Designing a minibinder for a Hyphomicrobiales protein

The target is the Regulator of nucleoside diphosphate kinase N-terminal domain-containing protein from Hyphomicrobiales.

Target sequence: MAAAPPSLEINVLPSATLPDILINSDDYNRVSLLAERASGQMPYVSAYLERELNRAEVCDPWQPAGVSMGQRVMFRLDDEPMQRLGRLIYPNRAFGEKGSVPILGPVGAALIGMHRNSSIEWLDGGRLRTLTVLDYGW

Starting binder sequence: PPPPLSPPRRRRRERLRRLYYRLGYRLKRADNAVDDAVEEHGLDEEIAERLYEVLDKAQDALSDAFRRA

Predicted structure:
Amino acid sequence: MAAAPPSLEINVLPSATLPDILINSDDYNRVSLLAERASGQMPYVSAYLERELNRAEVCDPWQPAGVSMGQRVMFRLDDEPMQRLGRLIYPNRAFGEKGSVPILGPVGAALIGMHRNSSIEWLDGGRLRTLTVLDYGW
Amino acid sequence: PPPPLSPPRRRRRERLRRLYYRLGYRLKRADNAVDDAVEEHGLDEEIAERLYEVLDKAQDALSDAFRRA
């Protein structure tokens, strides 16, 4: 009975390798509300976002922060040879998805607030997955 | 290590960087306002898409300008 698909489970890593995150107050407030509203339909990503927001350092919205909503982010998954480039978006951007990364997806939820060259790890069905931020905010 | 920028050049670069962040903030607020209009006021999806396209282009131009500064 072990054929169940893996769920997003980013919060349970024995190494405690969670990177520091810095989120501007506008993103903090809007993502917090979104995570709360998504808790019924997307409970795992909602819970992950709430935990990340609870530990985040918050700054003013006109100051530099980590990965922020609306920014293009260059990142790498695992050891993939090609970097990815995507814009971190809210769900209302249902159109124009040329490389968009939704905040309520596992990659988007992991990216918010991350600094350049930081990494986050999680288990996906027992397999260690890694996301590394290469650049953003240009 | 390379030499630091002169004080007048360093002050000008700092002013330009602050300007880029303030402009980026205003673009983000406009984007959020479109989101709110869609969610709370039923803004037409085709209109919202056109507005998002304009805001995306502006953000890209700002990012390009910041990289060159």

All structures and binding effects described here are computed predictions, not measurements.

Round 1. Does p.Ser63Tyr with p.Phe66Leu render the starting binder less effective at binding the target?

Prediction: No; about equally effective. In the binder's second helix, Ser63 rests against target Trp138 and hydrogen-bonds to its backbone. Tyrosine gives up that bond but lies against both Trp138 and target Arg72, apparently an even trade. Binder position 66 has no lasting contact with either side chain. The starting design remains the running best.

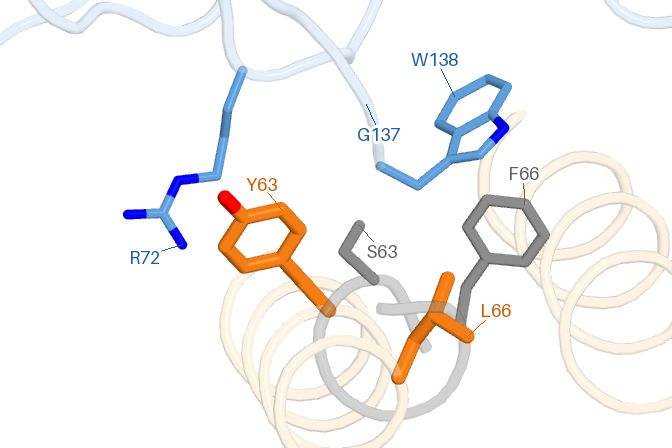
Mutations p.Ser63Tyr and p.Phe66Leu, with old side chains gray, new ones orange, and target Arg72, Gly137 and Trp138 blue. The close-ups each come from a single predicted structure, whose polar contacts are dashed; only those that persist from model to model count as bonds in the text.

Round 2. Is p.Glu49Val with p.Asp60Met likely to be harmful to binding?

Prediction: No, likely neutral. Binder position 49 touches target Phe95 either way. Methionine at 60 replaces salt bridges to target Arg72 and Arg87 with packing against Arg72. Contacts with target Arg30 and Arg37 are also lost, but new hydrogen bonds to target Asp26 and Asn92 may compensate. Neither mutation is kept.

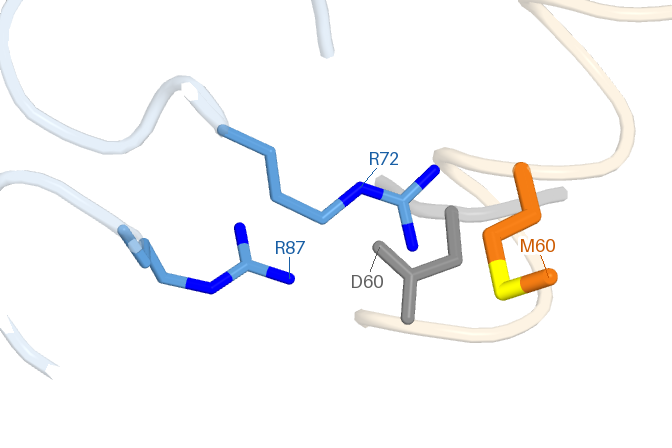
Mutation p.Asp60Met beside target Arg72 and Arg87.

Round 3. Is the variant with p.Asp31Gly and p.Asn32Asp predicted to be the better binder here?

Prediction: No, predicted worse. In the binder's first helix, Asp31 forms a salt bridge with target Arg93, and Asn32 hydrogen-bonds to target Arg30. The variant cannot be placed reliably on the target, so its contacts are unknown. Glycine cannot make the salt bridge and tends to loosen helices, but either mutation could be responsible.

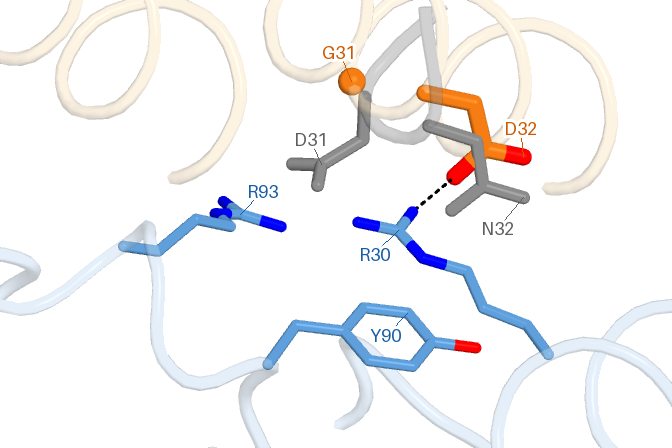
Mutations p.Asp31Gly and p.Asn32Asp with target Arg30, Tyr90 and Arg93.

Round 4. Would the variant with p.Lys28Ala and p.Asn32Asp bind the target less well than the running best?

Prediction: Yes, less well. Binder Lys28, in the first helix, pairs with target Asp27 and hydrogen-bonds to the backbone of target Met69. Alanine's methyl group can do neither. No dependable arrangement emerges for the variant, and the effect of shortening residue 28 cannot be separated from that of p.Asn32Asp.

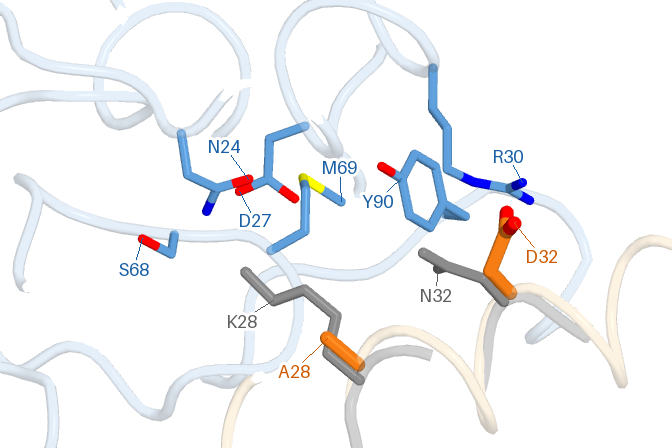
Mutations p.Lys28Ala and p.Asn32Asp, laid onto the earlier design's pose, with target Asp27, Arg30 and Met69.

Round 5. If p.Asn32Asp and p.Asp35Glu went into the binder, would the complex with the target be more or less stable?

Prediction: Less stable. Binder Asn32 and Asp35 both engage target Arg30, while the variant's placement is uncertain. An extra acid near an arginine looks attractive, yet p.Asn32Asp is common to this setback and the previous two. It may crowd negative charge onto an already acidic stretch of helix, although it is not tested alone.

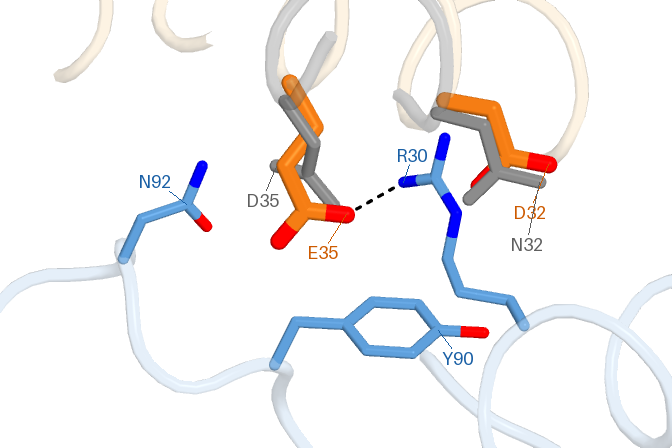
Mutations p.Asn32Asp and p.Asp35Glu with target Arg30, Tyr90 and Asn92.

Round 6. Does p.Tyr52Gln with p.Glu53Lys render the binder less effective at binding the target?

Prediction: No, more effective. In the binder's second helix, glutamine at 52 lies against target Arg93 as tyrosine does, and neither residue at 53 holds a steady contact. Elsewhere, binder Asp35 gains a hydrogen bond to target Asn92, while binder Asn32 and Asp35 lose polar links to target Arg30. These shifts do not clearly explain the gain. Both mutations enter the running best.

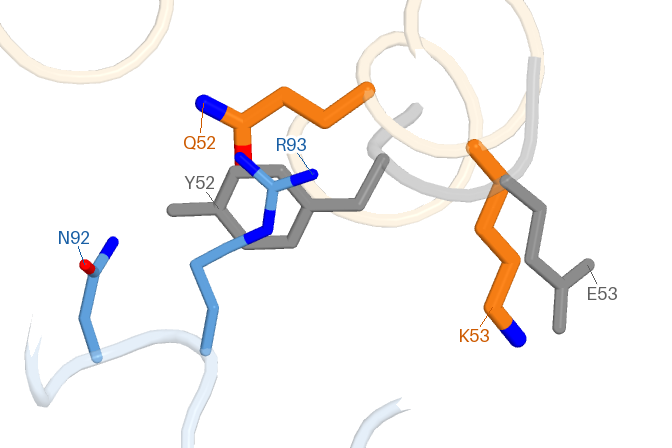
Mutations p.Tyr52Gln and p.Glu53Lys with target Asn92 and Arg93.

Round 7. Is p.Tyr21Ile with p.Gln52Trp likely to be harmful to binding?

Prediction: Yes, likely harmful. Binder Tyr21, in the first helix, lies against target Pro64 and Trp138, and binder Gln52 against target Arg93. The variant has no trustworthy bound structure. Branched isoleucine may fit the proline surface poorly, or tryptophan may be too bulky beside the Arg93 loop.

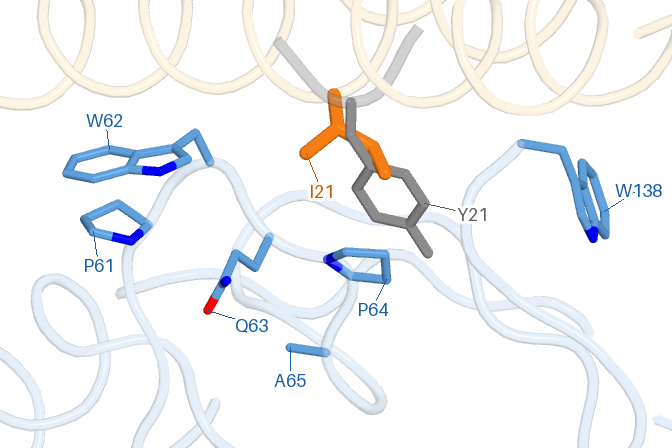
Mutation p.Tyr21Ile with target Pro61 through Ala65 and Trp138.

Round 8. Is the variant with p.Tyr21Met and p.Phe66Leu predicted to be the better binder here?

Prediction: No, predicted comparable. Binder Met21 keeps the contact with target Pro64 but not with Trp138, and binder position 66 again has no regular partner. A flexible, nonpolar side chain seems able to stand in for the ring at 21. The running best is unchanged.

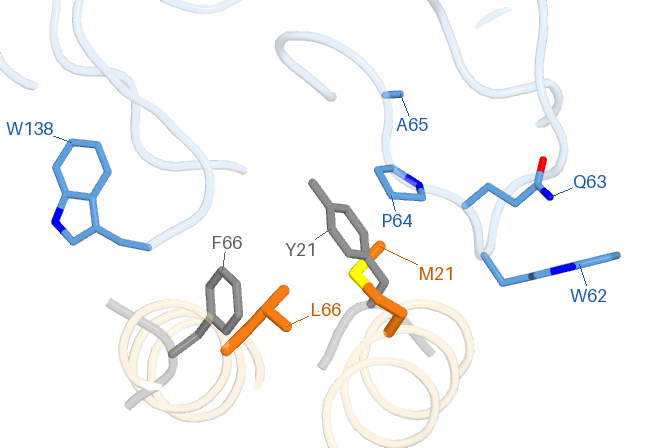
Mutations p.Tyr21Met and p.Phe66Leu with target Trp62 through Ala65 and Trp138.

Round 9. Would the variant with p.Arg17Asp and p.Tyr21Lys bind the target less well than the running best?

Prediction: Yes, less well. Binder Arg17 has no persistent target contact, whereas Tyr21 covers target Pro64 and Trp138. A charged lysine plausibly suits that nonpolar patch poorly. However, the variant's position on the target is unresolved, and the charge reversal at 17 could also matter.

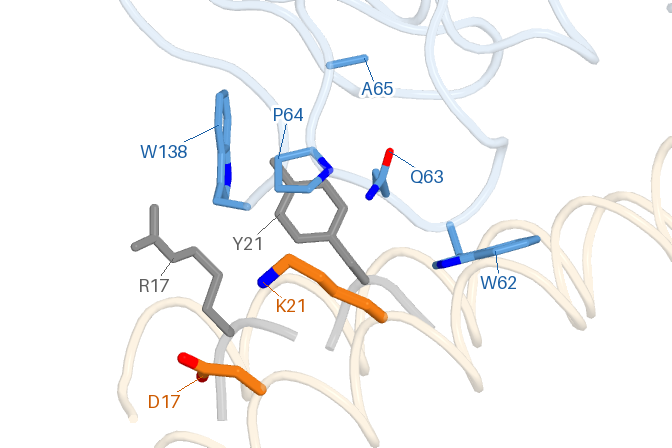
Mutations p.Arg17Asp and p.Tyr21Lys with target Trp62 through Ala65 and Trp138.

Round 10. If p.Tyr21Phe and p.Arg22Lys went into the binder, would the complex be more or less stable?

Prediction: About equally stable. Binder Phe21 lies along target Trp62, Gln63 and Pro64, where tyrosine meets Pro64 and Trp138. Neither side chain at binder position 22 engages the target steadily. The tyrosine hydroxyl appears dispensable, as expected if this site mainly rewards packing. The pair is not carried forward.

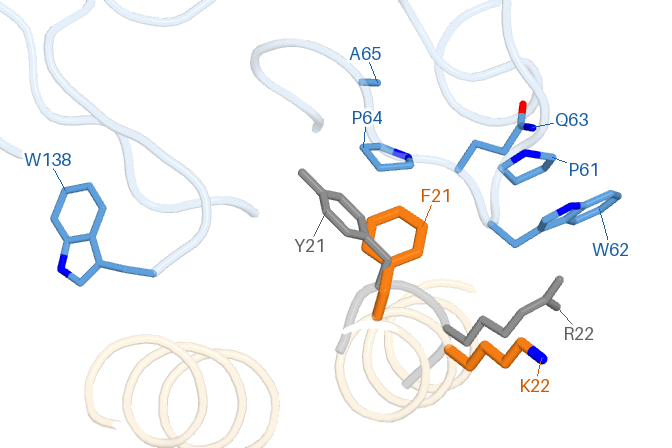
Mutations p.Tyr21Phe and p.Arg22Lys with target Pro61 through Ala65 and Trp138.

Round 11. Does p.Lys28Gln with p.Asp35Asn render the binder less effective at binding the target?

Prediction: No, far more effective. Binder position 28 gives up its salt bridge to target Asp27 and its hydrogen bond to the Met69 backbone, and glutamine instead settles against target Met69 and Trp138. Position 35 loses its hydrogen bond to target Asn92 and only grazes that loop. Meanwhile, binder Glu39 gains a hydrogen bond to Asn92, and binder Gln52 gains others with target Arg93 and Ala94. The neutral amides may let both helices seat better, though neither earns the credit alone. This variant becomes the running best.

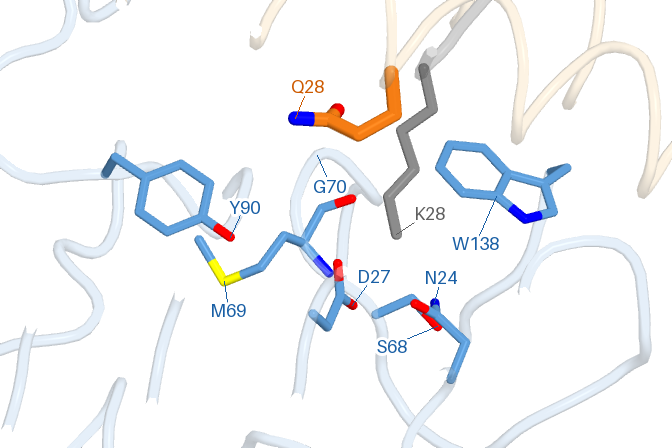
Mutation p.Lys28Gln with target Asp27, Met69 and Trp138.

Round 12. Is p.Glu40Leu with p.Glu45Gln likely to be harmful to binding?

Prediction: No, likely neutral. Binder position 40, in the first helix, has no steady partner before or after, and position 45, in the second, only brushes target Ala94. These peripheral sites seem tolerant, even though hydrogen bonds to target Asn92 and Arg93 lapse elsewhere. Neither mutation is kept.

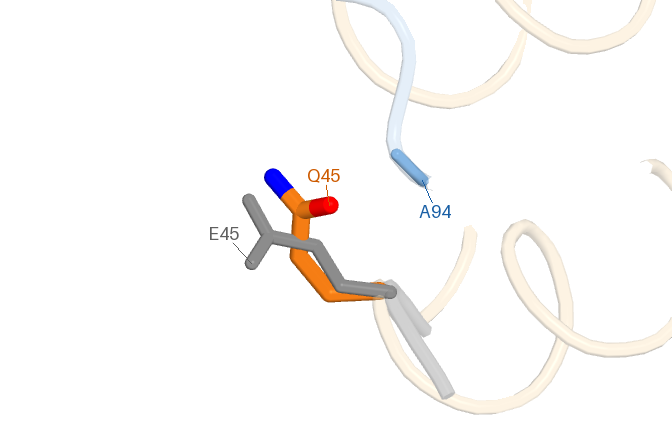
Mutation p.Glu45Gln beside target Ala94.

Round 13. Is the variant with p.Arg18Trp and p.Asp60Glu predicted to be the better binder here?

Prediction: No, predicted worse. Binder Arg18 hardly reaches target Trp62, and tryptophan there rests on target Gln63. At binder position 60, glutamate loses aspartate's salt bridges to target Arg72 and Arg87, and other packing against Arg87 and Trp138 also disappears. Keeping the charge may not suffice when a longer side chain moves it, although Trp18 could share the blame.

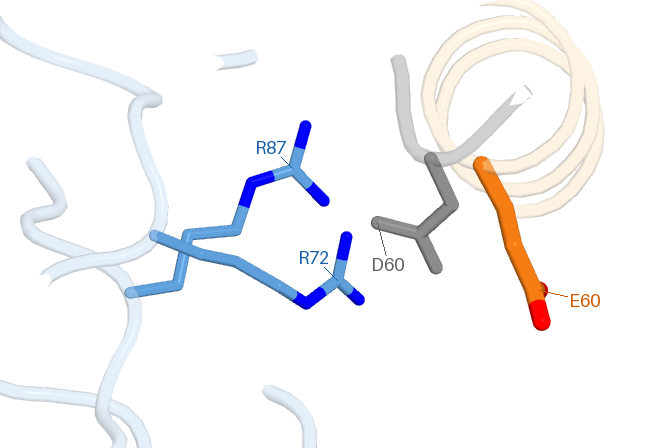
Mutation p.Asp60Glu beside target Arg72 and Arg87.

Round 14. Would the variant with p.Ala30Leu and p.Gln52Tyr bind the target less well than the running best?

Prediction: Yes, far less well. Binder Gln52 hydrogen-bonds to the backbone of target Ala94 and Phe95, and through its own backbone to target Arg93. Tyrosine retains only the packing against Arg93, and binder Asp56 loses its salt bridge to target Arg87. Losing this network probably outweighs the contacts gained elsewhere. Binder position 30 has no steady target contact, but leucine there might alter how the helices pack.

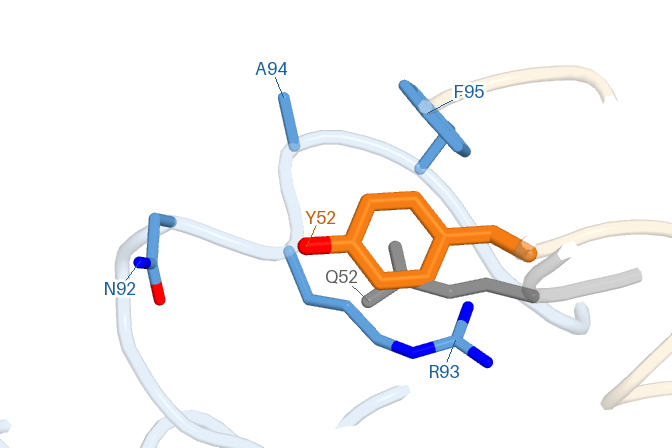
Mutation p.Gln52Tyr with target Asn92 through Phe95.

Round 15. If p.Asp60Ile and p.Arg67Leu went into the binder, would the complex be more or less stable?

Prediction: Less stable. Binder Asp60 forms salt bridges with target Arg72 and Arg87, and binder Arg67 with target Asp135. In the variant, Ile60 touches target Glu97, and Leu67 touches target Asp135 and Tyr136. Nonpolar groups beside acids seem a poor exchange for paired charges. Since methionine at 60 is tolerated in round 2, losing that position's bridges may not be the whole explanation.

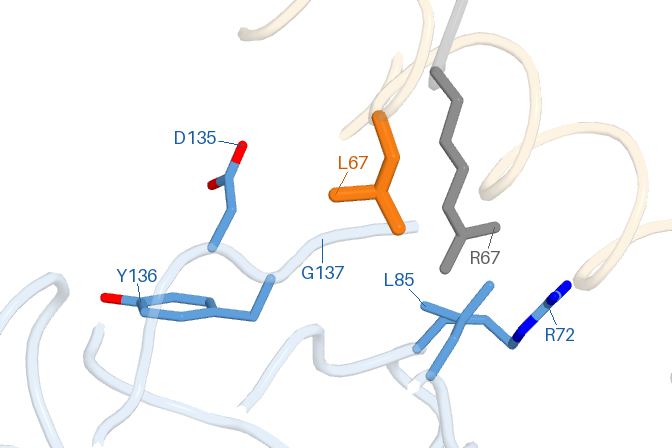
Mutation p.Arg67Leu, with the old binder laid onto the new pose, near target Asp135, Tyr136 and Gly137.

Round 16. Does p.Glu49Lys with p.Gln59Lys render the binder less effective at binding the target?

Prediction: No, more effective. In the binder's second helix, Lys49 keeps the contact with target Phe95 and adds Ala94. Lys59 stays against target Trp138 and adds a hydrogen bond to the backbone of target Gly70, despite the nearby positive charges of target Arg87 and Arg93. Binder Arg17 and Tyr20 now reach target Pro64 and Trp138 respectively, while Tyr21 and Phe66 leave Trp138. Lysine's long stem and hydrogen-bonding tip may repay the repulsion. Both mutations join the running best.

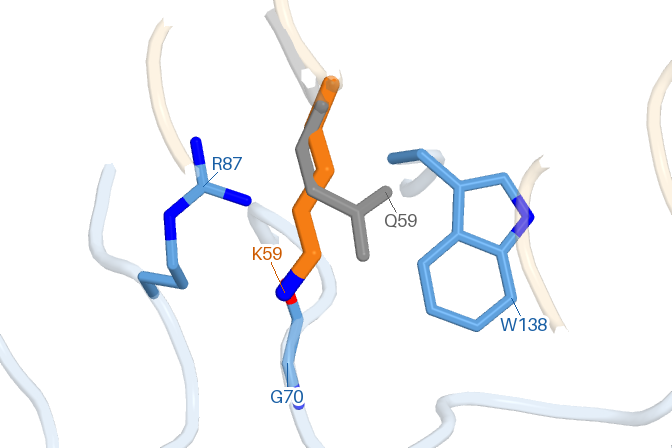
Mutation p.Gln59Lys with target Gly70, Arg87 and Trp138.

Round 17. Is p.Gly24Trp with p.Lys53Leu likely to be harmful to binding?

Prediction: Yes, likely very harmful. Binder Gly24, in the first helix, just skims target Trp138, and binder Lys53 leans on target Phe95. The variant finds no convincing bound position. There may be no room for tryptophan where glycine faces the target, though a cost from Leu53 cannot be excluded.

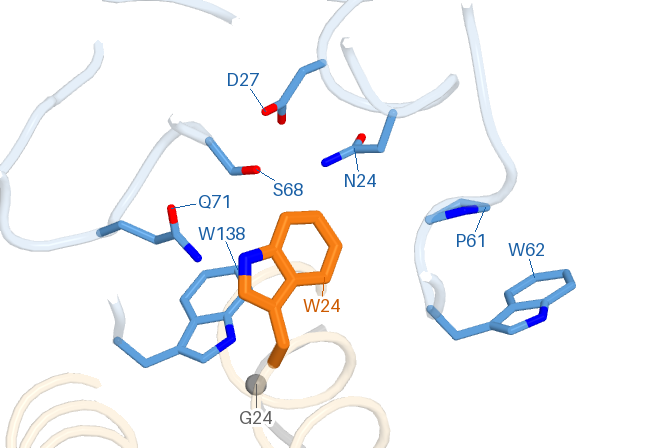
Mutation p.Gly24Trp, laid onto the earlier design's pose, with target Asp27, Trp62, Ser68 and Trp138.

Round 18. Is the variant with p.Lys49Leu and p.Gln52Trp predicted to be the better binder here?

Prediction: No, predicted far worse. Binder Lys49 and Gln52 both hold the target loop around Ala94 and Phe95, and the variant's contacts cannot be assigned with confidence. Valine is tolerated at 49 in round 2, whereas every variant replacing Gln52 with an aromatic residue fares worse, so Trp52 is the likelier cause. The running best stands.

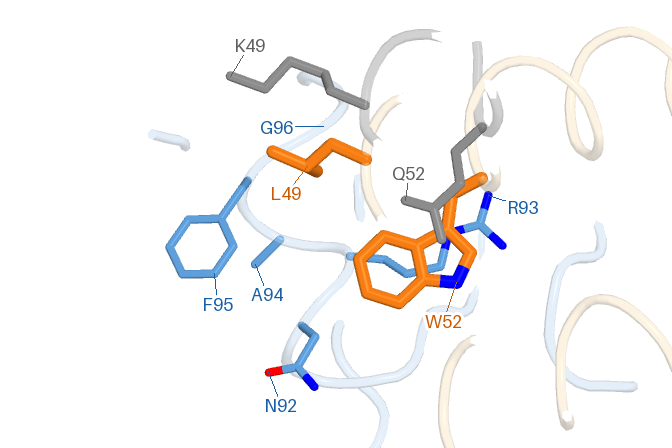
Mutations p.Lys49Leu and p.Gln52Trp with target Asn92 through Gly96.

The overall best is the design from round 16, which is predicted to bind far better than the start. It carries p.Lys28Gln, p.Asp35Asn, p.Glu49Lys, p.Tyr52Gln, p.Glu53Lys and p.Gln59Lys.

Final binder sequence: PPPPLSPPRRRRRERLRRLYYRLGYRLQRADNAVNDAVEEHGLDEEIAKRLQKVLDKAKDALSDAFRRA

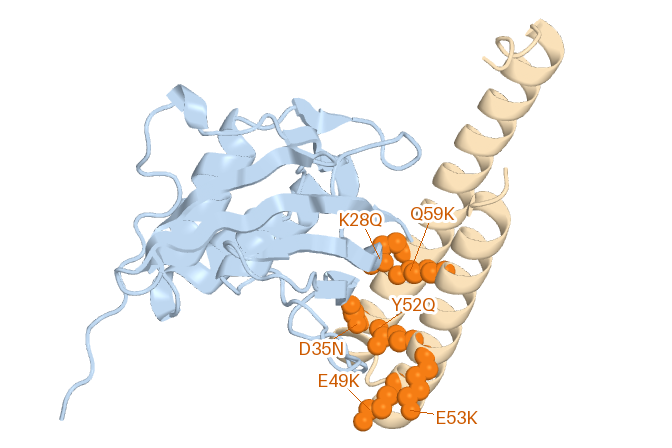
The whole final complex, with the target pale blue, the binder pale orange, and side chains that differ from the start as orange spheres.

Against this target, the predictions favor a binder that combines hydrogen bonds to exposed backbone, acids facing arginines, and packing on loops. At the target's Arg93 to Phe95 loop, they favor glutamine at binder position 52, flanked by side chains that can lie against Phe95, here Lys49 and Lys53. Binder Asp31, Asp36, Asp56 and Asp60 supply the acids for target Arg30, Arg72, Arg87 and Arg93.

Around target Trp138, the favored design places binder Tyr20, Gln28, Lys59, Leu62 and Ser63. Neutral amides at 28 and 35 are preferred as a pair over the original charges, as are lysines at 49 and 59 over the starting residues. The target's Pro61 to Pro64 loop is covered by binder Arg17, Tyr21 and Tyr25, with phenylalanine or methionine also acceptable at 21.

The predictions disfavor variants with aromatic residues at binder position 52, tryptophan at 24, aspartate at 32, or lysine or isoleucine at 21, and no variant replacing Asp60 improves on it. Because the mutations all come in pairs, these preferences are inferences, firmest where the same pattern recurs with different partners, as at positions 32 and 52.